Q: What are the two sequences?

A: The target is the divalent-cation tolerance protein CutA from Alphaproteobacteria: MTEALRLLYVTTADAEEARSIGRAAVEAGLAACANVLPAMTSIYRWQGAVEEAGEAVLILKTRAALVAAATDLIRERHSYDLPCVVALPIVGGNRGFLDWIVAETGPRDAR

The starting binder is a nanobody: QVQLVESGGGPVEAGGSLRLSCAASGRTFSKYAFAWFRQAPGKEREFLSVLNRKGKIISIADSVKGRFTMSRDPAKITVYLQMNGLKPEDTAVYYCAATGGLAIGPMRKPSDYDDWGQGTQVTVSS

Here is the predicted structure of the unmutated complex.
């Protein structure tokens, strides 16, 4: 039985916020790693208009069982009132890396 | 809606510091995000910094990062801009702005804000 794994796709105001949240998630054992993409352009509807803004992307790699806790950590630390935090399935890949995600997540002392 | 009144501007020598205050009329202070903008003569308003409703910085402009620090004090119903290492190019009218909407993005444009103060002049001499 393979552990179900997820990417969490998160947008932040800038790279510094992405790094801060990513570090907190990894330190808490809620993600095995965090990737920070320092710049992207968001296009979104706000107050009846289509807007553009520069933002950063944070990607976390974790177990499906930890998505709720990781989302809570992100919401608590995030500067937005309604931040983008969405989970995407990891449907396969390098087995050694996927096993490593499982090994590096969850309560550190209980593993 | 919130009424905003800026204060603390004035003349200052290059390298000096000023602390600007923005007093808010306060029934809904805890529901608002606040920003500072500035406008030099003949230029468009420039975004500086924005705080969410809980006092966390959403964005800060690269031009002032490390020199300016924004904060809020719910007890005094006031938003602050601490400006250090001031340069002649910081000379401008400084505006406080507010919105009661949820912050769902980086909130760097004047159009993101519903309420504006009348501004306070900062003049930095060489």
């Amino acid at each position: 039985m393979t552990e179900a794994l997820r990417l969490l796709y998160v947008t932040t105001a800038d790279a510094e916020e992405a790094r801060s949240i990513g570090r907190a998630a990894v330190e808490a054992g809620l993600a095995a790693c965090a990737n920070v993409l320092p710049a992207m352009t968001s296009i979104y509807r706000w107050q009846g208009a289509v807007e553009e803004a520069g933002e950063a992307v944070l990607i976390l790699k974790t177990r499906a069982a930890l998505v709720a806790a990781a989302t809570d950590l992100i919401r608590e630390r995030h500067s937005y009132d309604l931040p983008c935090v969405v989970a995407l399935p990891i449907v396969g890949g390098n087995r050694g890396f996927l096993d490593w995600i499982v090994a590096e997540t969850g309560p550190r002392d209980a593993r | 809606q919130v009424q905003l009144v800026e204060s603390g501007g004035g003349p200052v020598e290059a390298g000096g510091s000023l602390r600007l205050s923005c007093a808010a009329s306060g029934r809904t202070f805890s529901k608002y995000a606040f920003a500072w903008f500035r406008q030099a003569p003949g230029k468009e308003r420039e975004f500086l910094s924005v705080l969410n409703r809980k006092g966390k910085i959403i964005s800060i402009a690269d031009s002032v990062k490390g020199r300016f620090t924004m904060s809020r004090d719910p007890a005094k119903i006031t938003v602050y801009l601490q400006m250090n290492g001031l340069k002649p190019e910081d000379t401008a009218v400084y505006y406080c702005a507010a919105t009661g909407g949820l912050a769902i993005g980086p909130m760097r444009k004047p159009s993101d804000y519903d309420d504006w103060g009348q501004g306070t002049q900062v003049t930095v001499s060489s």

Residues are numbered sequentially along each chain, without an antibody numbering scheme. Every structure and binding outcome here is computed, and none is measured.

Q: Where does the nanobody sit?

A: It covers the target's H78 to L82 loop and the strands carrying Y44, W46 and E51 to E55. From the binder's CDR2, N52, R53, K56 and I58 meet that loop. In CDR3, A103 pairs with the backbone of the target's D81 and L82, I104 and P106 make nonpolar contacts, and R108 and K109 add polar ones. Framework K65 forms a salt bridge with the target's E16.

Q: This design is the baseline until a round improves on it. What does R53P do in CDR2?

A: It gives a predicted loss. The binder's R53 forms a salt bridge with the target's D81, and with proline the complex has no reliable placement. Removing the charge and constraining the backbone could both contribute.

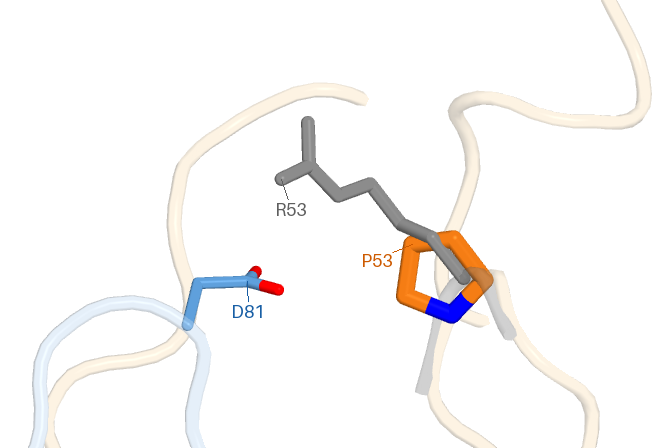
R53P beside the target's D81, with the old side chain in gray, the new one in orange and target residues in blue. Each close-up shows one of several predicted models, with close polar atoms joined by dashes; the text counts only contacts that most of the models share.

Q: What about P106V in CDR3?

A: The predicted loss is large. P106 rests against the target's A53 and E55, while the valine variant has no dependable binding position. Valine is also small and nonpolar, so proline's ring probably matters for its fit or for shaping the loop.

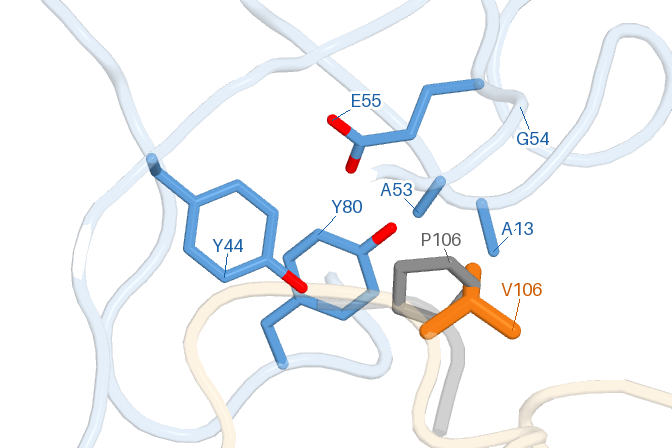
P106V with target residues including A53 and E55.

Q: How does I58Q fare in CDR2?

A: Predicted binding is essentially unchanged, and I58 stays. Isoleucine lies against the target's S79 and Y80, glutamine against A13 and S79. The binder's K54 gains hydrogen bonds to the target backbone at R75 and H78, while K56 loses contact with S79. These trades may cancel.

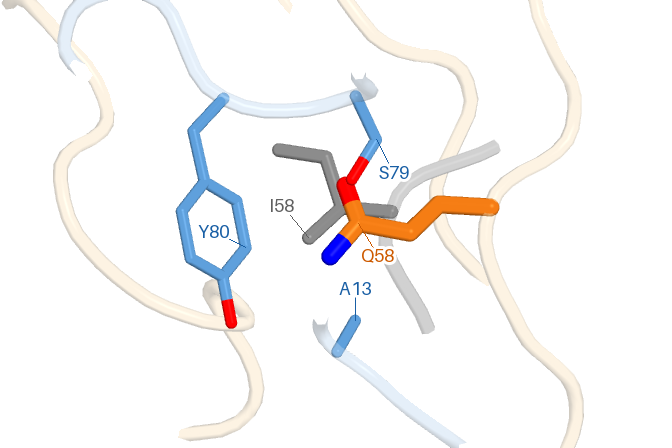
I58Q with the target's A13, S79 and Y80.

Q: And I57N/P106S/S111T?

A: Together they bring a large predicted loss. Binder I57 only grazes the target's S79, and S111 grazes Q47 and E51, so P106 has the most contact to give up. It is the likeliest cause, but the edits are not separated and the variant's placement is uncertain.

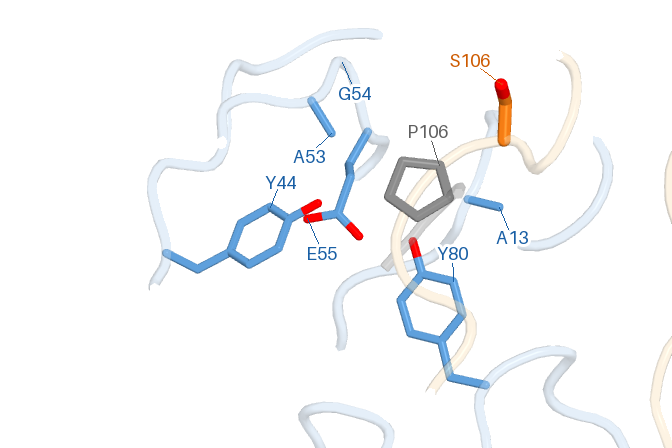
P106S with target residues including A53 and E55.

Q: What comes of I104L/P106F/K109E?

A: A large predicted loss, with no trustworthy arrangement of the complex. In the baseline, I104 touches the target's W46 and L82, and K109 forms a salt bridge with its E51. Glutamate could repel E51, and phenylalanine is much bulkier than proline, but neither can be singled out.

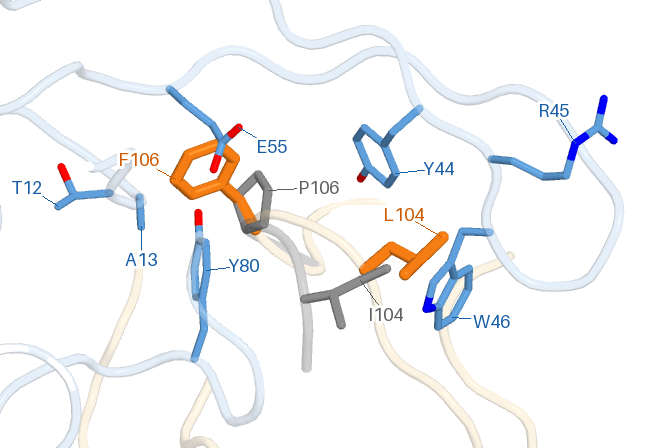
P106F and I104L laid onto the earlier design's pose, with target residues including Y44, W46 and E55.

Q: How about I58V/T99N/P106Q?

A: This also comes out as a large predicted loss. Valine shortens the side chain facing the target's S79 and Y80, T99 in CDR3 merely brushes its Q47, and glutamine replaces the proline ring. Without a settled binding position, suspicion of P106Q rests on the earlier rounds.

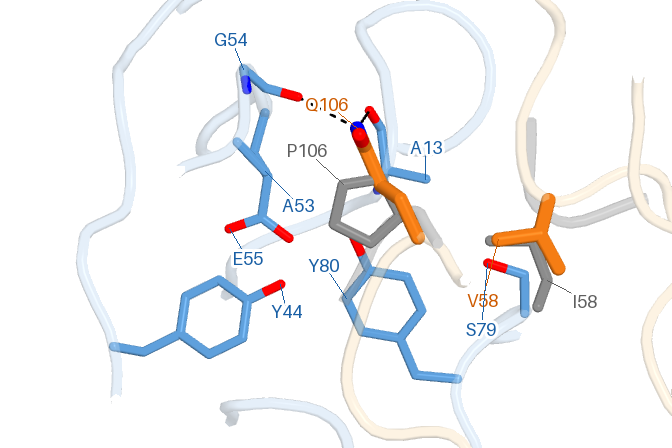
P106Q and I58V with target residues including A53, E55, S79 and Y80.

Q: What happens with G105L in CDR3?

A: The result is a predicted loss. Glycine hardly reaches the target's Y44 and Y80, whereas leucine lies against Y44 and W46. The added contact does not explain the outcome. Possibly the loop needs glycine's backbone freedom here.

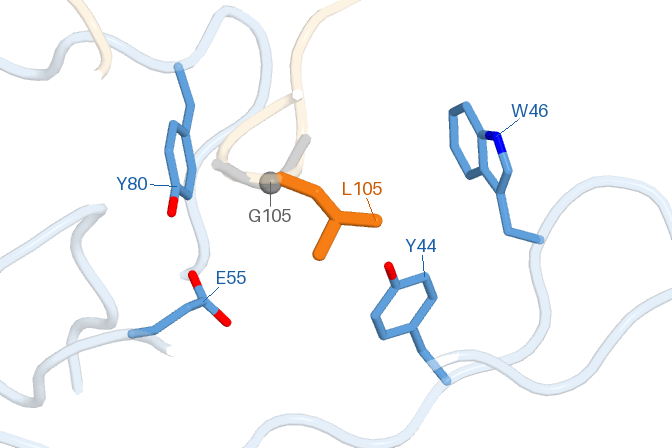
G105L with the target's Y44, W46, E55 and Y80.

Q: What happens with G101W, in the same loop?

A: It yields a predicted gain and enters the baseline. Glycine only skims the target's D81, but tryptophan lies against W46 and Q47 and hydrogen-bonds to Q47. The binder's L102 gains a backbone hydrogen bond to W46, I104 reaches Y44, and M107 meets W46. The broad ring seems to cover available surface and help seat its neighbors.

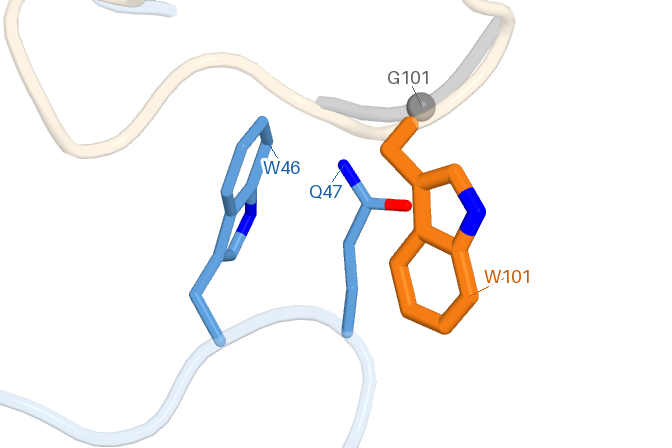
G101W with the target's W46 and Q47.

Q: What is the effect of I104D?

A: A large loss is predicted. Isoleucine sits among the target's Y44, W46 and L82, while aspartate makes only faint contact with Y80 and L82. The hydrogen bonds from binder W101 and L102 disappear, as does M107's contact with W46. A short, charged side chain probably suits this hydrophobic patch poorly.

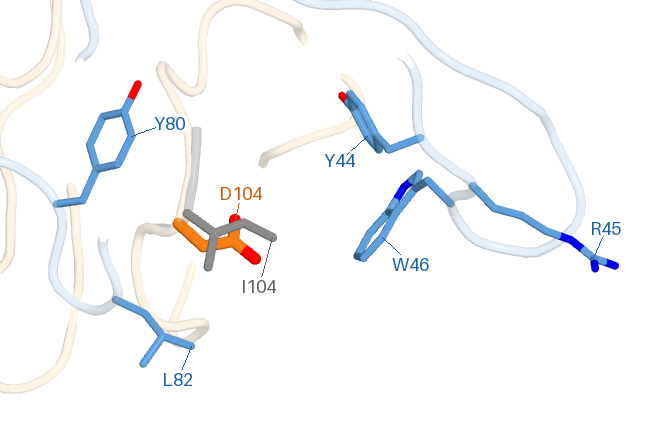
I104D with target residues including Y44, W46 and L82.

Q: And I104E/G105T/P106S?

A: The prediction is a large loss, and the binder's position becomes unclear. This puts a charge at the same hydrophobic patch and replaces both the glycine and the proline beside it. Each position has already proved sensitive alone, so any could be responsible.

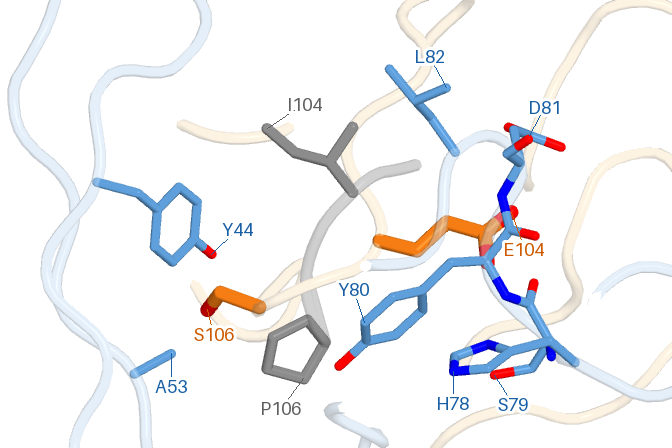
I104E and P106S laid onto the earlier design's pose, with target residues including Y44, A53 and L82.

Q: What does R53W/I58V/D112S do?

A: It produces a predicted loss. Binder W53 hydrogen-bonds to the target's D81 in place of the salt bridge, and V58 keeps isoleucine's contacts. In CDR3, S112 retains contacts with the target's W46 and Q47 while removing a negative charge near E51. That relief may be outweighed by losing the salt bridge and W101's hydrogen bond to Q47.

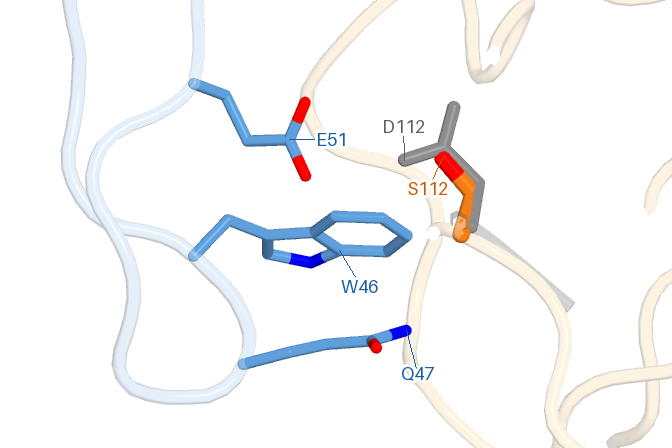
D112S with the target's W46, Q47 and E51.

Q: What does K54R/A103S/D112N do?

A: It produces a predicted gain, and all three edits join the baseline. In CDR2, K54 has no steady contact, whereas arginine hydrogen-bonds to the target backbone at H78 and Y80. S103 keeps alanine's backbone pairing and adds hydrogen bonds to the target's D81. N112 replaces a like-charge approach to E51 with a hydrogen bond, although binder positions 101 and 112 lose their bonds to Q47. Each edit plausibly helps, but the credit cannot be divided.

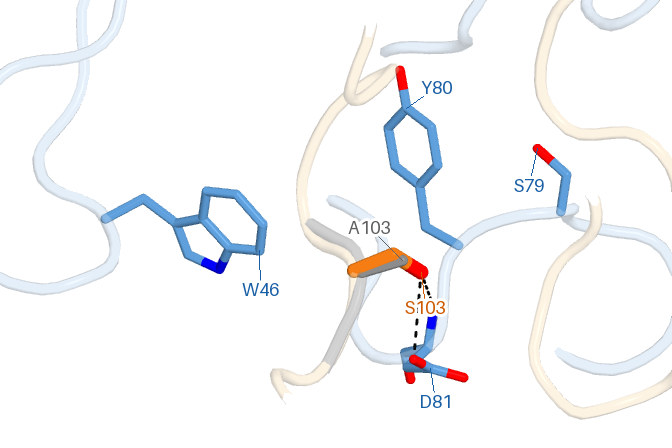
A103S with the target's W46, S79, Y80 and D81.

Q: How does R53N fare on this baseline?

A: It shows a large predicted loss. Arginine both lies against the target's D81 and pairs with its charge, and the asparagine variant cannot be placed reliably. As with proline and tryptophan, the replacement lacks the long, positive side chain that D81 appears to favor.

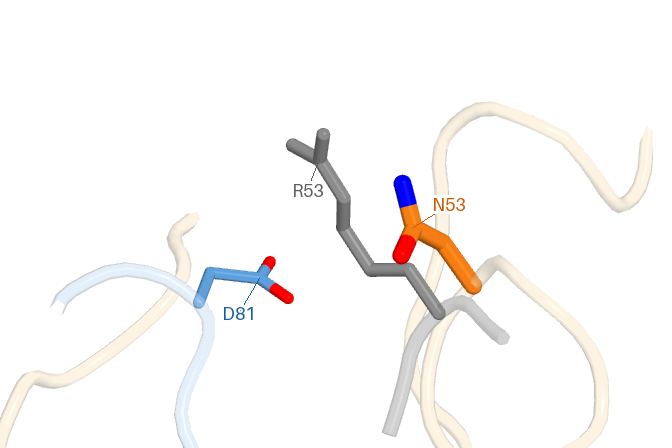
R53N with the target's D81.

Q: What about P106I?

A: Again the predicted loss is large, with no well-defined complex. Like valine, isoleucine offers nonpolar surface where proline meets the target's A53 and E55, so hydrophobicity alone seems insufficient.

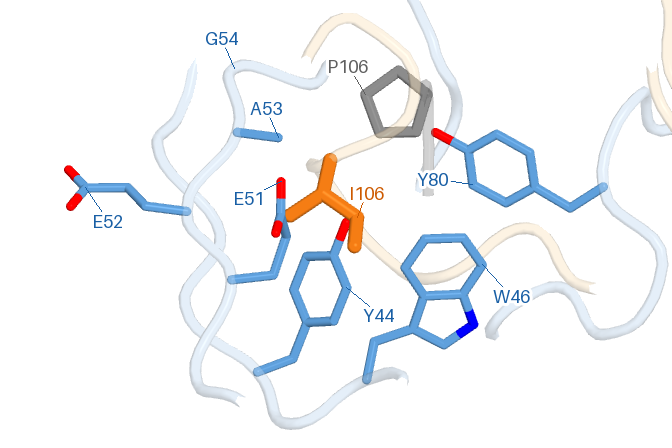
P106I laid onto the earlier design's pose, with target residues including Y44, A53 and G54.

Q: And S103V/I104M/P106Y?

A: A large predicted loss follows. Valine lacks the hydroxyl that bonds to the target's D81, methionine changes the shape facing Y44, W46 and L82, and tyrosine displaces the proline. The new contacts are too uncertain to show which matters most.

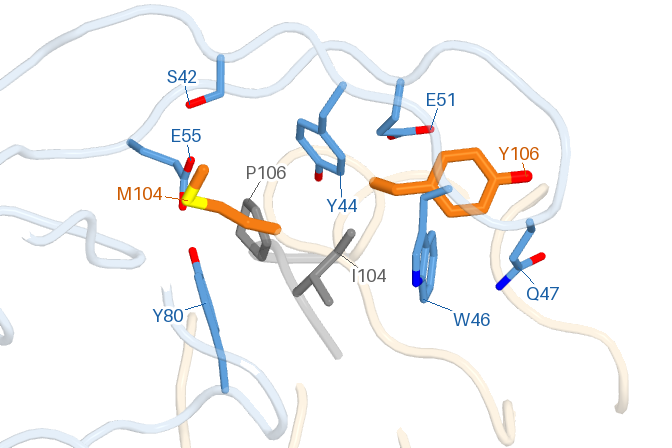
P106Y and I104M laid onto the earlier design's pose, with target residues including Y44, W46 and E55.

Q: What comes of N52G in CDR2?

A: A predicted gain, so it is carried forward. The binder's N52 hydrogen-bonds to the backbone of the target's S79, and glycine makes no lasting contact. However, binder R54 and K56 gain hydrogen bonds to the target backbone at R75 and E76, respectively. Extra room or flexibility may let CDR2 settle against that helix end.

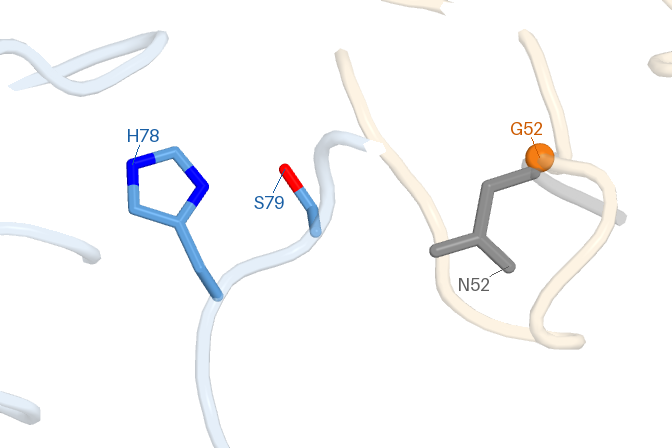
N52G with the target's H78 and S79.

Q: How about T99S/L102Q/S111A in CDR3?

A: These lead to a large predicted loss and a doubtful placement. T99 and S111 scarcely meet the target's Q47, while L102 lies against its D81 and bonds through the backbone to W46. Making that leucine polar is the likeliest cause, though it is not tested alone.

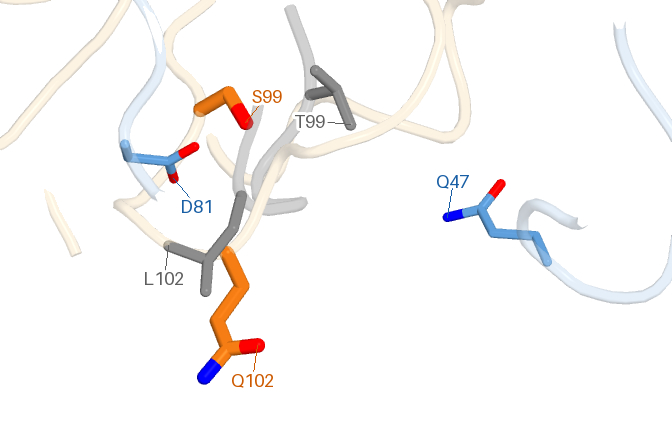
L102Q and T99S with the target's Q47 and D81.

Q: What is the effect of R53L/W101P/S103V?

A: The combination gives a large predicted loss. Binder R53 by now only grazes the target's D81, and leucine actually adds contact there, while G100 gains a backbone bond to Q47. But P101 largely gives up W46 and Q47, and V103 loses the hydroxyl's bonds to D81 and the pairing with L82. Binder R54 also loses its bond to E76, and N112 its contact with W46. These losses probably outweigh the additions.

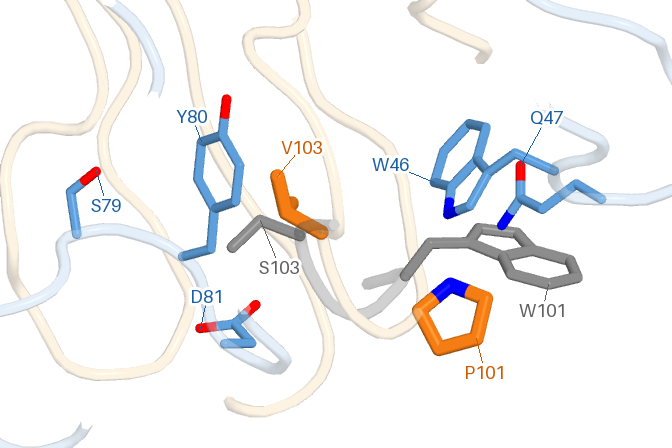
S103V and W101P with target residues including W46, Q47 and D81.

Q: And T99N by itself?

A: Predicted binding holds about level, and the edit is not kept. Threonine just brushes the target's Q47, whereas asparagine hydrogen-bonds to it and touches W46. Binder K56 also gains contact with the target's R77. The contacts do not explain why no gain follows.

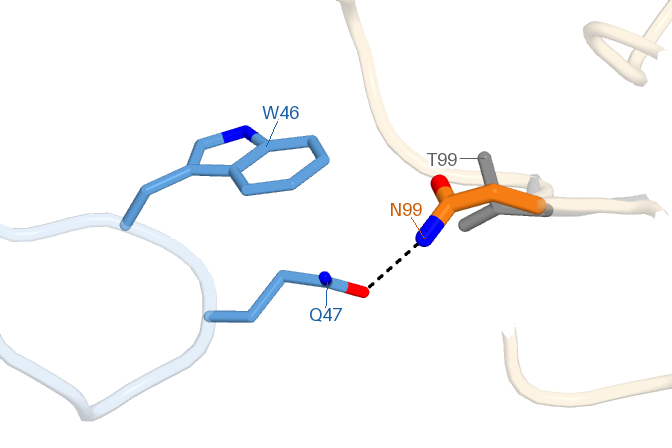
T99N with the target's W46 and Q47.

Q: Which design is best overall?

A: The one carrying N52G/K54R/G101W/A103S/D112N, with a large predicted gain over the start and a confidently modelled interface: QVQLVESGGGPVEAGGSLRLSCAASGRTFSKYAFAWFRQAPGKEREFLSVLGRRGKIISIADSVKGRFTMSRDPAKITVYLQMNGLKPEDTAVYYCAATGWLSIGPMRKPSNYDDWGQGTQVTVSS

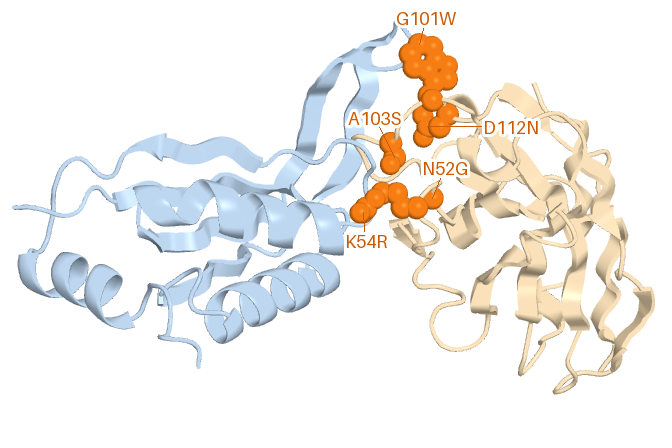
The whole final complex, with the target in pale blue, the binder in pale orange and side chains that differ from the start as orange spheres.

Q: What does this target want from a binder?

A: The predictions favor a CDR3 that covers the target's Y44, W46 and L82 with aromatic and nonpolar side chains: W101, I104 and M107. Beside them, L102 and a small residue at 103, serine in the best design, hold the target's D81. G105 and P106 appear to shape the loop, and every variant replacing P106 shows a large predicted loss.

Around this core, the favored design uses polar partners. Binder K109 and neutral N112 meet the target's E51, K65 meets E16, and R108 bonds to the backbone at A13 and G54. In CDR2, glycine at 52 accompanies long, basic R54 and K56, which reach the target backbone around R75 to H78. R53 is best retained, although its contact with D81 fades after N52G. Positions 58 and 99 tolerate some change.

The predictions argue against negative charge at 104, bulk at 105 and any tested substitute for proline at 106. They also caution against judging an edit by its own contacts, since G105L adds contact for a predicted loss, while N52G gives up a hydrogen bond for a predicted gain.